# Reshaping a nanobody against an IS200-like transposase

The target is a transposase IS200-like domain-containing protein from Candidatus Roizmanbacteria.

Target sequence: MPGRTHTFITGGVYHVYNRSIEGKKILTLEALCNKFLQIMWYYRSTASLLRLSNLFRLGNVFKKTYLKTVEDNSTFRVSILAYCLMPTHYHLLLRQNKNGGISHYVSQIQNSFTRYSNVKQKRSGPLFIHRFQSKPVVSDEVFKHVSRYIHLNSYSSGIVDNVFSYAWSSLHEYMEGGNPKWRLCDTVPLLQLFNQDKERYKKFILNNADYQKTLEICKYADRSHL

Starting nanobody, numbered sequentially along the chain: EVQLVESGGGLVQAGGFLRLSCELRGSTIKDYYTAWFRQAPGKEREFVAGMSEEAYYAEFVKGRFTISRDNAKSTVYLQMSSLKPEDTAIYFCARGTYSYPSLLGAFYAYWGRGTQVTVSS

The predicted pose of the binder on its target:
């Protein structure tokens, strides 16, 4: 049992994903999706010592100072590079910044969301399959295609006809003139592969030849209906 | 303007030693992550070793290579020992915009021109 799980390497980039138990649609309501993104924003920081639900107990001055530390990227156990929230599953593209960062982060976001959702829905028990999936991103080429797979997931899954209209992915953070509600992603590394030009990334997203290569590279996730 | 200058490459027999140097000009290495990458003909560029305060090594070179730095000289070193023919590559020095590690080239803004290492059998 010990040593079966792939150990995340600090400085490594990983495609991280999981699905709901029994295919339940747990990420359809706007309030739940917003809460999931807020949870992702909060728990990426090692300075997040309090439960998110307990933050409102802080005085305004303390809360403001505390949240400035939480937002300081030097405290991040992970960097978020891309994400997509689907009704029955999520995809994350994460860089591990500190030892144990990815495992800790995923555990905290799943547990925090499960508690929130159960209270709101008057339910109990787990929402996610007990063990999330991961795949190392081993090259810049794989990095590009995994990001494409994640950003196109709402279209390829048939949820939207126009992927640019889907609110619950990081694609808007990579688009010229985008106005994302949450600014979660470090977009610089991926855009460096496109000369820091968001229009070049958009063309890559829309290119049919790149689509076929993306399917080949990401087939491990696609076989899980993700 | 930030420039990275590699030196110390060359031809060496299997089992031999080389010390690569990367001098950073126009900035400091303090508070930034500096790494060595390599690229063999026909292959993608791959991470070898990197550091800021703490060193990290690719699995294939662990135990054979040591990365170190001299902040006063703005220089990062790669001490290479027990060299194998499969270590033959152009070795690049790179510096990120962050103080924590990255294994992908996408996370590095500044690159040197590279230095050739050739290991003969």
């Amino acid at each position: 049992m010990p040593g079966r799980t792939h150990t995340f390497i600090t400085g490594g980039v990983y495609h991280v994903y999981n699905r709901s138990i029994e295919g339940k649609k747990i990420l359809t309501l706007e309030a739940l999706c917003n809460k999931f993104l807020q949870i992702m924003w909060y728990y990426r920081s090692t300075a997040s010592l309090l439960r998110l639900s307990n933050l409102f107990r802080l005085g305004n001055v303390f809360k403001k100072t505390y949240l400035k530390t939480v937002e300081d990227n030097s405290t991040f156990r992970v960097s978020i590079l891309a994400y997509c929230l689907m009704p029955t599953h999520y995809h994350l593209l994460l860089r591990q910044n500190k030892n144990g960062g990815i495992s800790h982060y995923v555990s905290q976001i799943q547990n925090s969301f499960t508690r929130y959702s159960n209270v709101k829905q008057k339910r109990s028990g787990p929402l996610f399959i007990h063990r999330f999936q991961s795949k190392p991103v081993v090259s810049d080429e794989v990095f590009k295609h995994v990001s494409r797979y994640i950003h196109l997931n709402s279209y390829s899954s048939g949820i939207v006809d126009n992927v640019f209209s889907y609110a619950w992915s990081s694609l808007h953070e990579y688009m010229e003139g985008g106005n994302p509600k949450w600014r979660l992603c470090d977009t610089v590394p991926l855009l460096q592969l496109f000369n820091q030009d968001k229009e070049r990334y958009k063309k890559f997203i829309l290119n049919n030849a790149d689509y076929q290569k993306t399917l080949e590279i990401c087939k491990y996730a696609d076989r899980s209906h993700l | 303007e930030v420039q990275l200058v590699e030196s110390g490459g060359g031809l060496v027999q299997a089992g031999g030693f080389l010390r690569l140097s990367c001098e950073l000009r126009g900035s400091t290495i303090k508070d930034y992550y500096t790494a060595w990458f390599r690229q063999a003909p026909g292959k993608e560029r791959e991470f070898v070793a990197g550091m800021s305060e703490e060193a990290y090594y690719a699995e294939f070179v662990k135990g054979r290579f040591t990365i170190s730095r001299d902040n006063a000289k703005s220089t990062v070193y790669l001490q290479m020992s027990s060299l194998k023919p499969e270590d033959t590559a152009i070795y690049f020095c790179a510096r990120g915009t962050y103080s924590y590690p990255s294994l992908l080239g996408a996370f590095y803004a500044y690159w040197g021109r590279g230095t050739q290492v050739t290991v003969s059998s």

All structures and binding effects here are computed, and only experiments could confirm them.

## 1. Leu104Asn and Ala106Trp

What happens to binding with these two replacements in the nanobody's CDR3 loop? Predicted binding drops sharply. In the starting design, Leu104 rests on the target's Val13, Ser139 and Phe143, and Ala106 against its Phe143, Pro189 and Leu193. The variant cannot be placed reliably. Asparagine may be too polar for this greasy patch, or tryptophan too bulky.

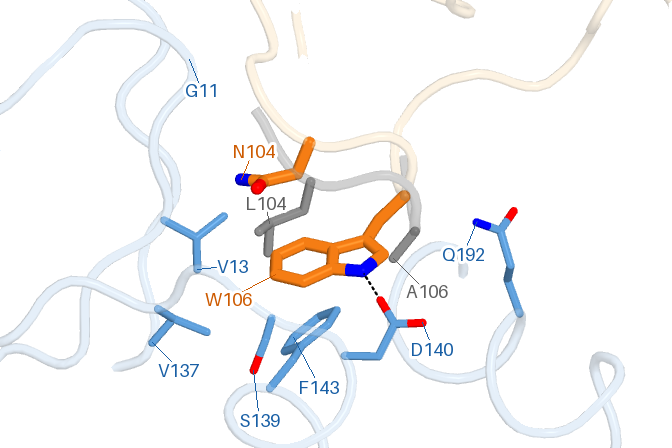
Ala106Trp and Leu104Asn, old side chains in gray and new in orange, with target residues including Val13, Asp140 and Phe143 in blue. Only one of the repeated predictions is pictured each time, with dashes for its possible hydrogen bonds; the text goes by what most predictions agree on, which may be fewer bonds.

## 2. Ser102Gly

Which binds more tightly, Ser102Gly or the starting design? The variant is predicted to, and it becomes the current lead. Serine only grazes target Gly11 and Arg95, and glycine only Gly11. Nearby, binder Tyr100 trades its backbone hydrogen bond to target Arg95 for bonds to the backbone of Asn73 and Ser74, while binder Phe107 loses contact with target Phe143. Glycine may help by letting the loop resettle.

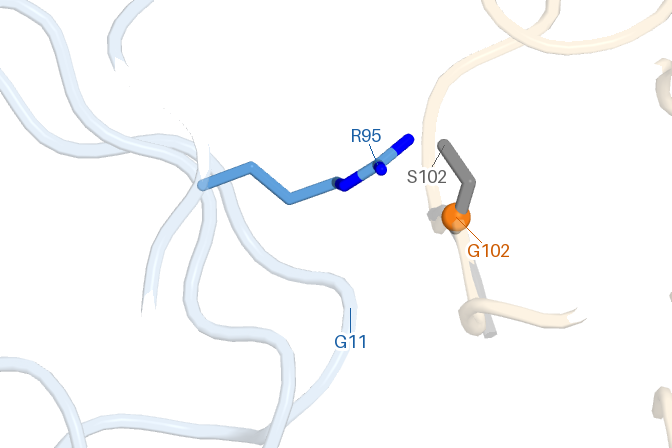
Ser102Gly beside target Gly11 and Arg95.

## 3. Tyr98Ile and Leu104Gly

How does this pair compare with the current lead in affinity? It is predicted to fall far short, with no dependable bound structure. Tyr98 only brushes target Asn73 and Asp186, so the likelier cause is removing the leucine that covers target Val13 and Phe143.

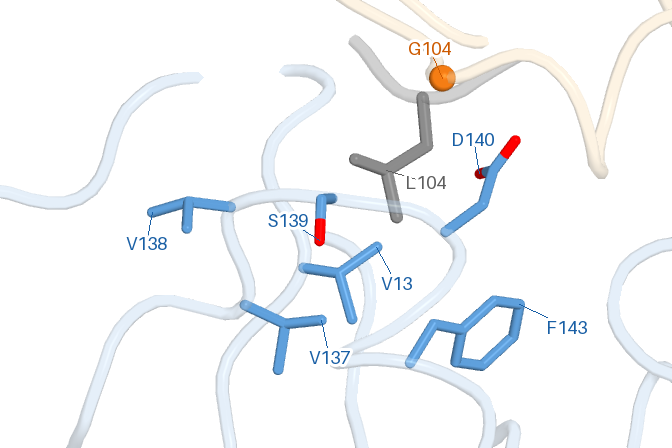
Leu104Gly laid onto the earlier pose, near target Val13, Ser139 and Phe143.

## 4. Tyr108Gln

What does Tyr108Gln do to binding? Computed binding falls steeply, and no convincing complex forms. Tyr108 hydrogen-bonds to target Gln192 through its backbone, which glutamine could also do, so that contact does not explain the loss.

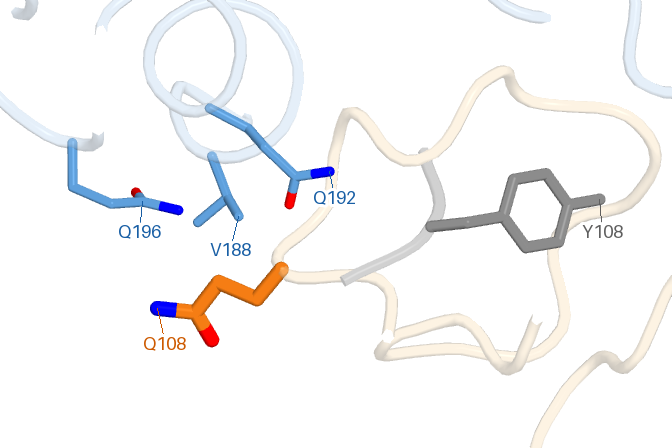
Tyr108Gln laid onto the earlier pose, near target Val188, Gln192 and Gln196.

## 5. Tyr108Glu

Which holds the target better, Tyr108Glu or the current lead? The lead, by a wide predicted margin. Glutamate also leaves the nanobody's placement uncertain. Since neutral glutamine fails too, the missing aromatic ring is a likelier cause than charge, perhaps because it supports the loop.

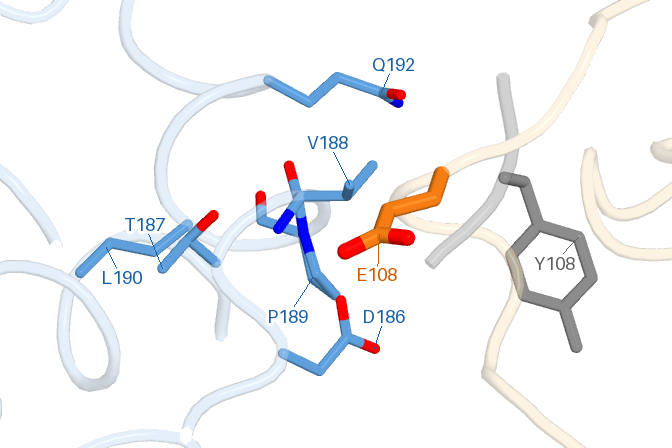
Tyr108Glu laid onto the earlier pose, near target Asp186, Val188 and Gln192.

## 6. Tyr56Pro and Gly102Ile

How does this variant's affinity measure up? It falls short of the current lead in the prediction. Proline gives up Tyr56's contact from CDR2 to target Thr10. Isoleucine gains packing against target Gly11 and Arg95, but binder Tyr100 loses its bonds to target Asn73 and Ser74. Binder Glu44 also meets target Glu141, adding a hydrogen bond but bringing like charges together. Either replacement could be responsible.

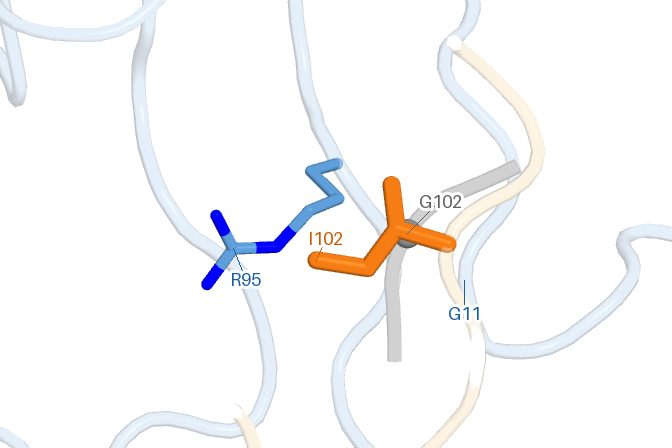
Gly102Ile beside target Gly11 and Arg95.

## 7. Pro101Gln and Phe107Lys

What happens when these two go in together? Modelled binding decreases greatly, leaving no reliable pose. In the lead, Pro101 lies against target Thr10 and Gly11, and Phe107 sits among target Val13, Leu81, Arg95 and Pro189. Lysine would bring a positive charge into mostly nonpolar surroundings beside an arginine, though losing proline's rigidity may also matter.

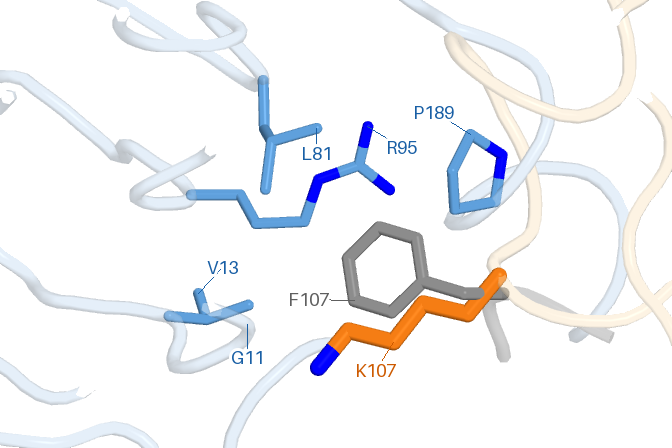
Phe107Lys laid onto the earlier pose, among target Val13, Leu81, Arg95 and Pro189.

## 8. Gly102Tyr and Tyr108Asn

Does this variant or the current lead bind more tightly? The prediction strongly favors the lead, and the variant finds no clear placement. Tyrosine may crowd the loop near target Gly11, but the earlier replacements at 108 suggest that losing that ring could be enough.

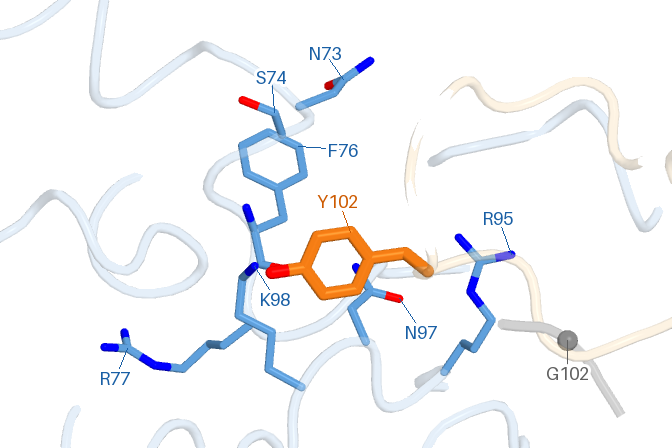
Gly102Tyr laid onto the earlier pose, with target Asn73, Phe76, Arg95 and Asn97.

## 9. Pro101Ala and Ala106Val

How does this pair compare with the current lead? Its computed affinity is far lower, and its bound position is uncertain. Alanine removes the proline ring that meets target Thr10 and Gly11, while valine adds branching against target Phe143, Pro189 and Leu193. Both stay nonpolar, which suggests that shape matters at one site or both.

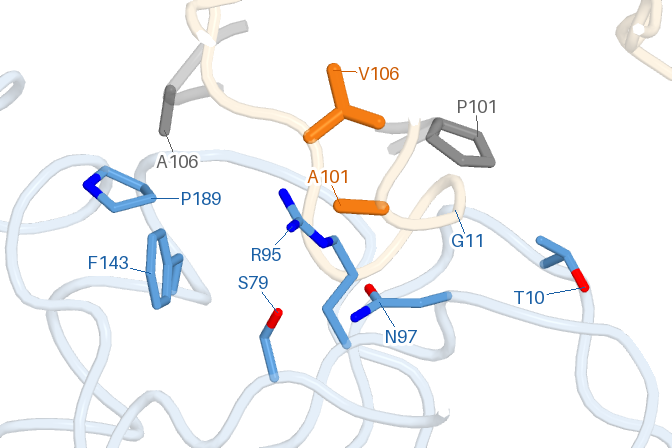
Ala106Val and Pro101Ala laid onto the earlier pose, with target Thr10, Gly11, Phe143 and Pro189.

## 10. Tyr98His and Leu104Thr

How does binding respond to these replacements? It is predicted to weaken severely, without a trustworthy complex. Threonine is shorter and more polar than leucine and probably covers target Val13 and Phe143 poorly, although histidine's share cannot be separated out.

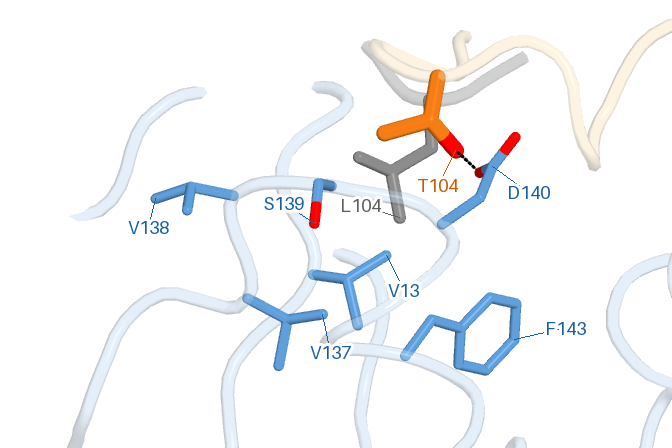
Leu104Thr near target Val13, Ser139 and Phe143.

## 11. Tyr98Arg

Which is the tighter binder, Tyr98Arg or the current lead? Neither: they look equivalent in the prediction, so the lead stays. Arginine turns a glancing contact with target Asp186 into a salt bridge. The cost of pulling water away from the charges may cancel the gain.

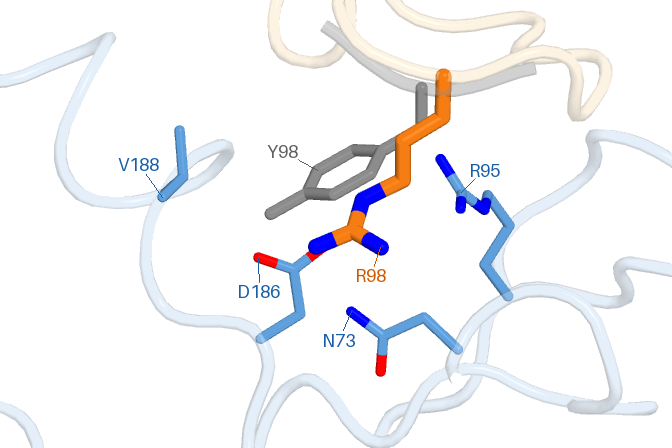
Tyr98Arg with target Asn73, Arg95, Asp186 and Val188.

## 12. Tyr98Thr and Leu103Arg

How does this variant's affinity compare? It is predicted to outperform the current lead, and both replacements carry forward. Thr98 just skims target Arg95. Arg103 keeps leucine's packing along target Ile9, Gly11 and Gly12 and its backbone pairing with Gly11, and adds a hydrogen bond to the backbone of target Thr10. A long side chain with a polar tip plausibly suits this stretch, though neither replacement is tested alone.

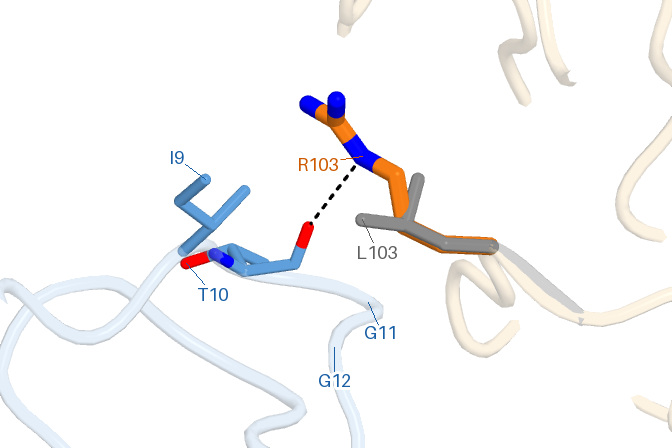
Leu103Arg alongside target Ile9, Thr10, Gly11 and Gly12.

## 13. Leu104Val and Tyr108Ser

What becomes of binding with this pair? Predicted binding plunges, and no reliable pose emerges. Valine may be too short to match leucine's reach across target Val13, Val138, Ser139 and Phe143. Serine also removes the sensitive ring at 108, so valine's own effect is unknown.

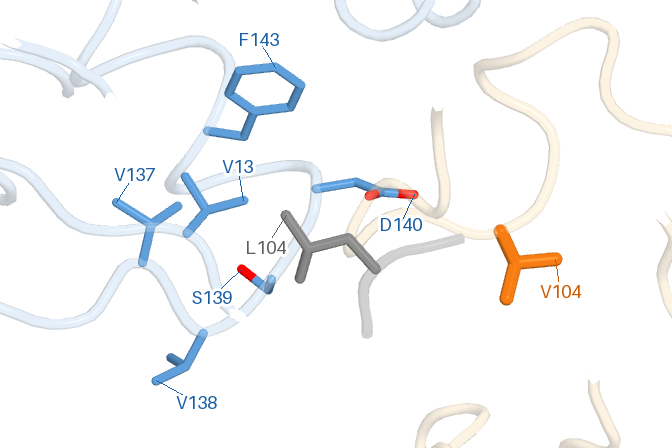
Leu104Val laid onto the earlier pose, near target Val13, Val138, Ser139 and Phe143.

## 14. Tyr56Gly and Tyr100Asp

Which binds better, this variant or the current lead? The lead is expected to, by far. Its Tyr100 hydrogen-bonds to the target backbone from Asn73 to Phe76 and nestles against that loop and Asn97. Aspartate offers only a backbone bond to target Arg95. Binder positions 56 and 101 also lose target Thr10, and Arg103 loses its backbone pairing with target Gly11, so the damage appears to spread.

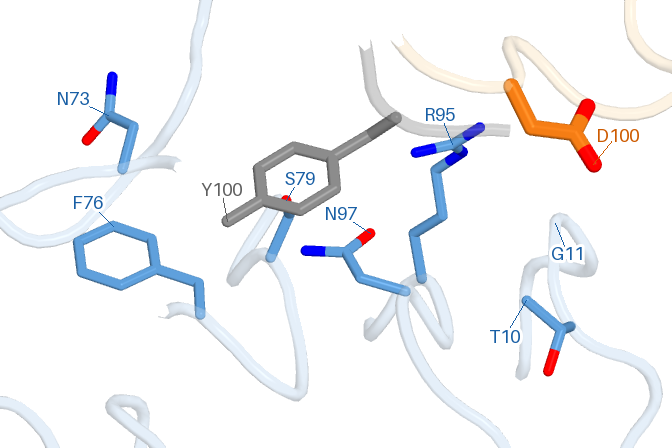
Tyr100Asp with target Asn73, Phe76, Arg95 and Asn97.

## 15. Tyr56Phe and Phe107Val

Where does this pair stand against the current lead? Its modelled affinity falls far short. Phe56 preserves the contact with target Thr10. Val107 still touches target Arg95 and Pro189 but no longer reaches Val13 or Leu81, making an underfilled hydrophobic site the likelier cause.

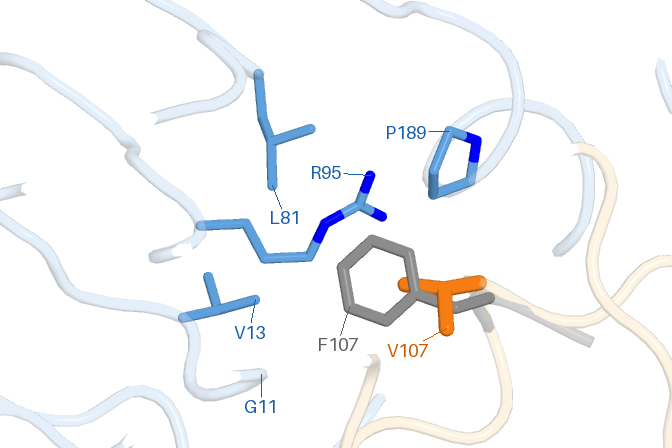
Phe107Val among target Val13, Leu81, Arg95 and Pro189.

## 16. Thr97Tyr and Gly105Arg

What do these replacements do to binding? Predicted binding increases, and the variant becomes the current lead. Thr97 has no lasting contact, whereas tyrosine lies against target Val188 and Gln192 and hydrogen-bonds to Gln192. Arg105, like glycine, only grazes target Asp140 and Gln192. The contacts point toward tyrosine, but the two effects are not separated.

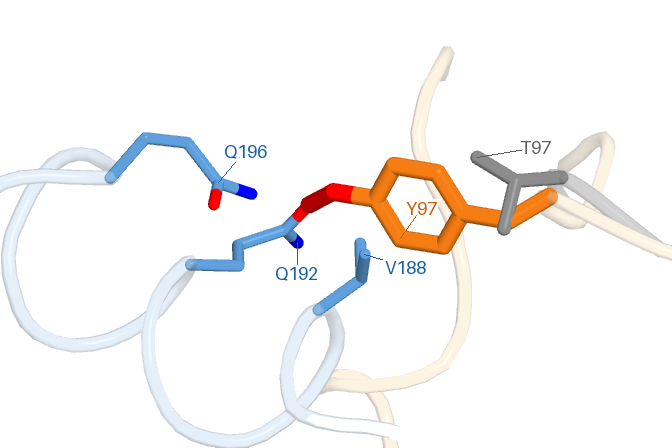
Thr97Tyr beside target Val188, Gln192 and Gln196.

## What this target wants from a binder

The best design overall carries Thr97Tyr, Tyr98Thr, Ser102Gly, Leu103Arg and Gly105Arg. It is predicted to bind far better than the start, with a confidently modelled interface.

Final sequence: EVQLVESGGGLVQAGGFLRLSCELRGSTIKDYYTAWFRQAPGKEREFVAGMSEEAYYAEFVKGRFTISRDNAKSTVYLQMSSLKPEDTAIYFCARGYTSYPGRLRAFYAYWGRGTQVTVSS

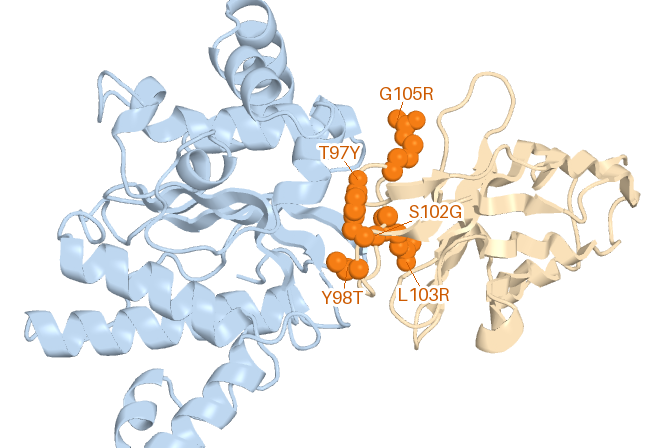
The final complex, with the target pale blue, the binder pale orange and side chains that differ from the start as orange spheres.

The predictions favor an interface carried by CDR3 around a closely fitted hydrophobic center: Leu104 over target Val13 and Phe143, small Ala106 against target Phe143, Pro189 and Leu193, and aromatic Phe107 reaching target Val13 and Leu81.

Around it, they favor side chains that both pack and hydrogen-bond: Tyr100 at the target's Asn73 to Phe76 loop, Arg103 along its Ile9 to Gly12 stretch, and Tyr97 at its Gln192. Glycine does best among the residues tried at binder position 102, and the leading designs keep Tyr56 and Pro101 against target Thr10. Binder position 98 is more forgiving, though a salt bridge there brings no clear gain.

The predictions argue against smaller or more polar residues at binder positions 104 and 107, and against extra bulk at 106, although that evidence comes from paired replacements. Single replacements make the case for keeping Tyr108: even a residue that meets the target through its backbone may need its side chain.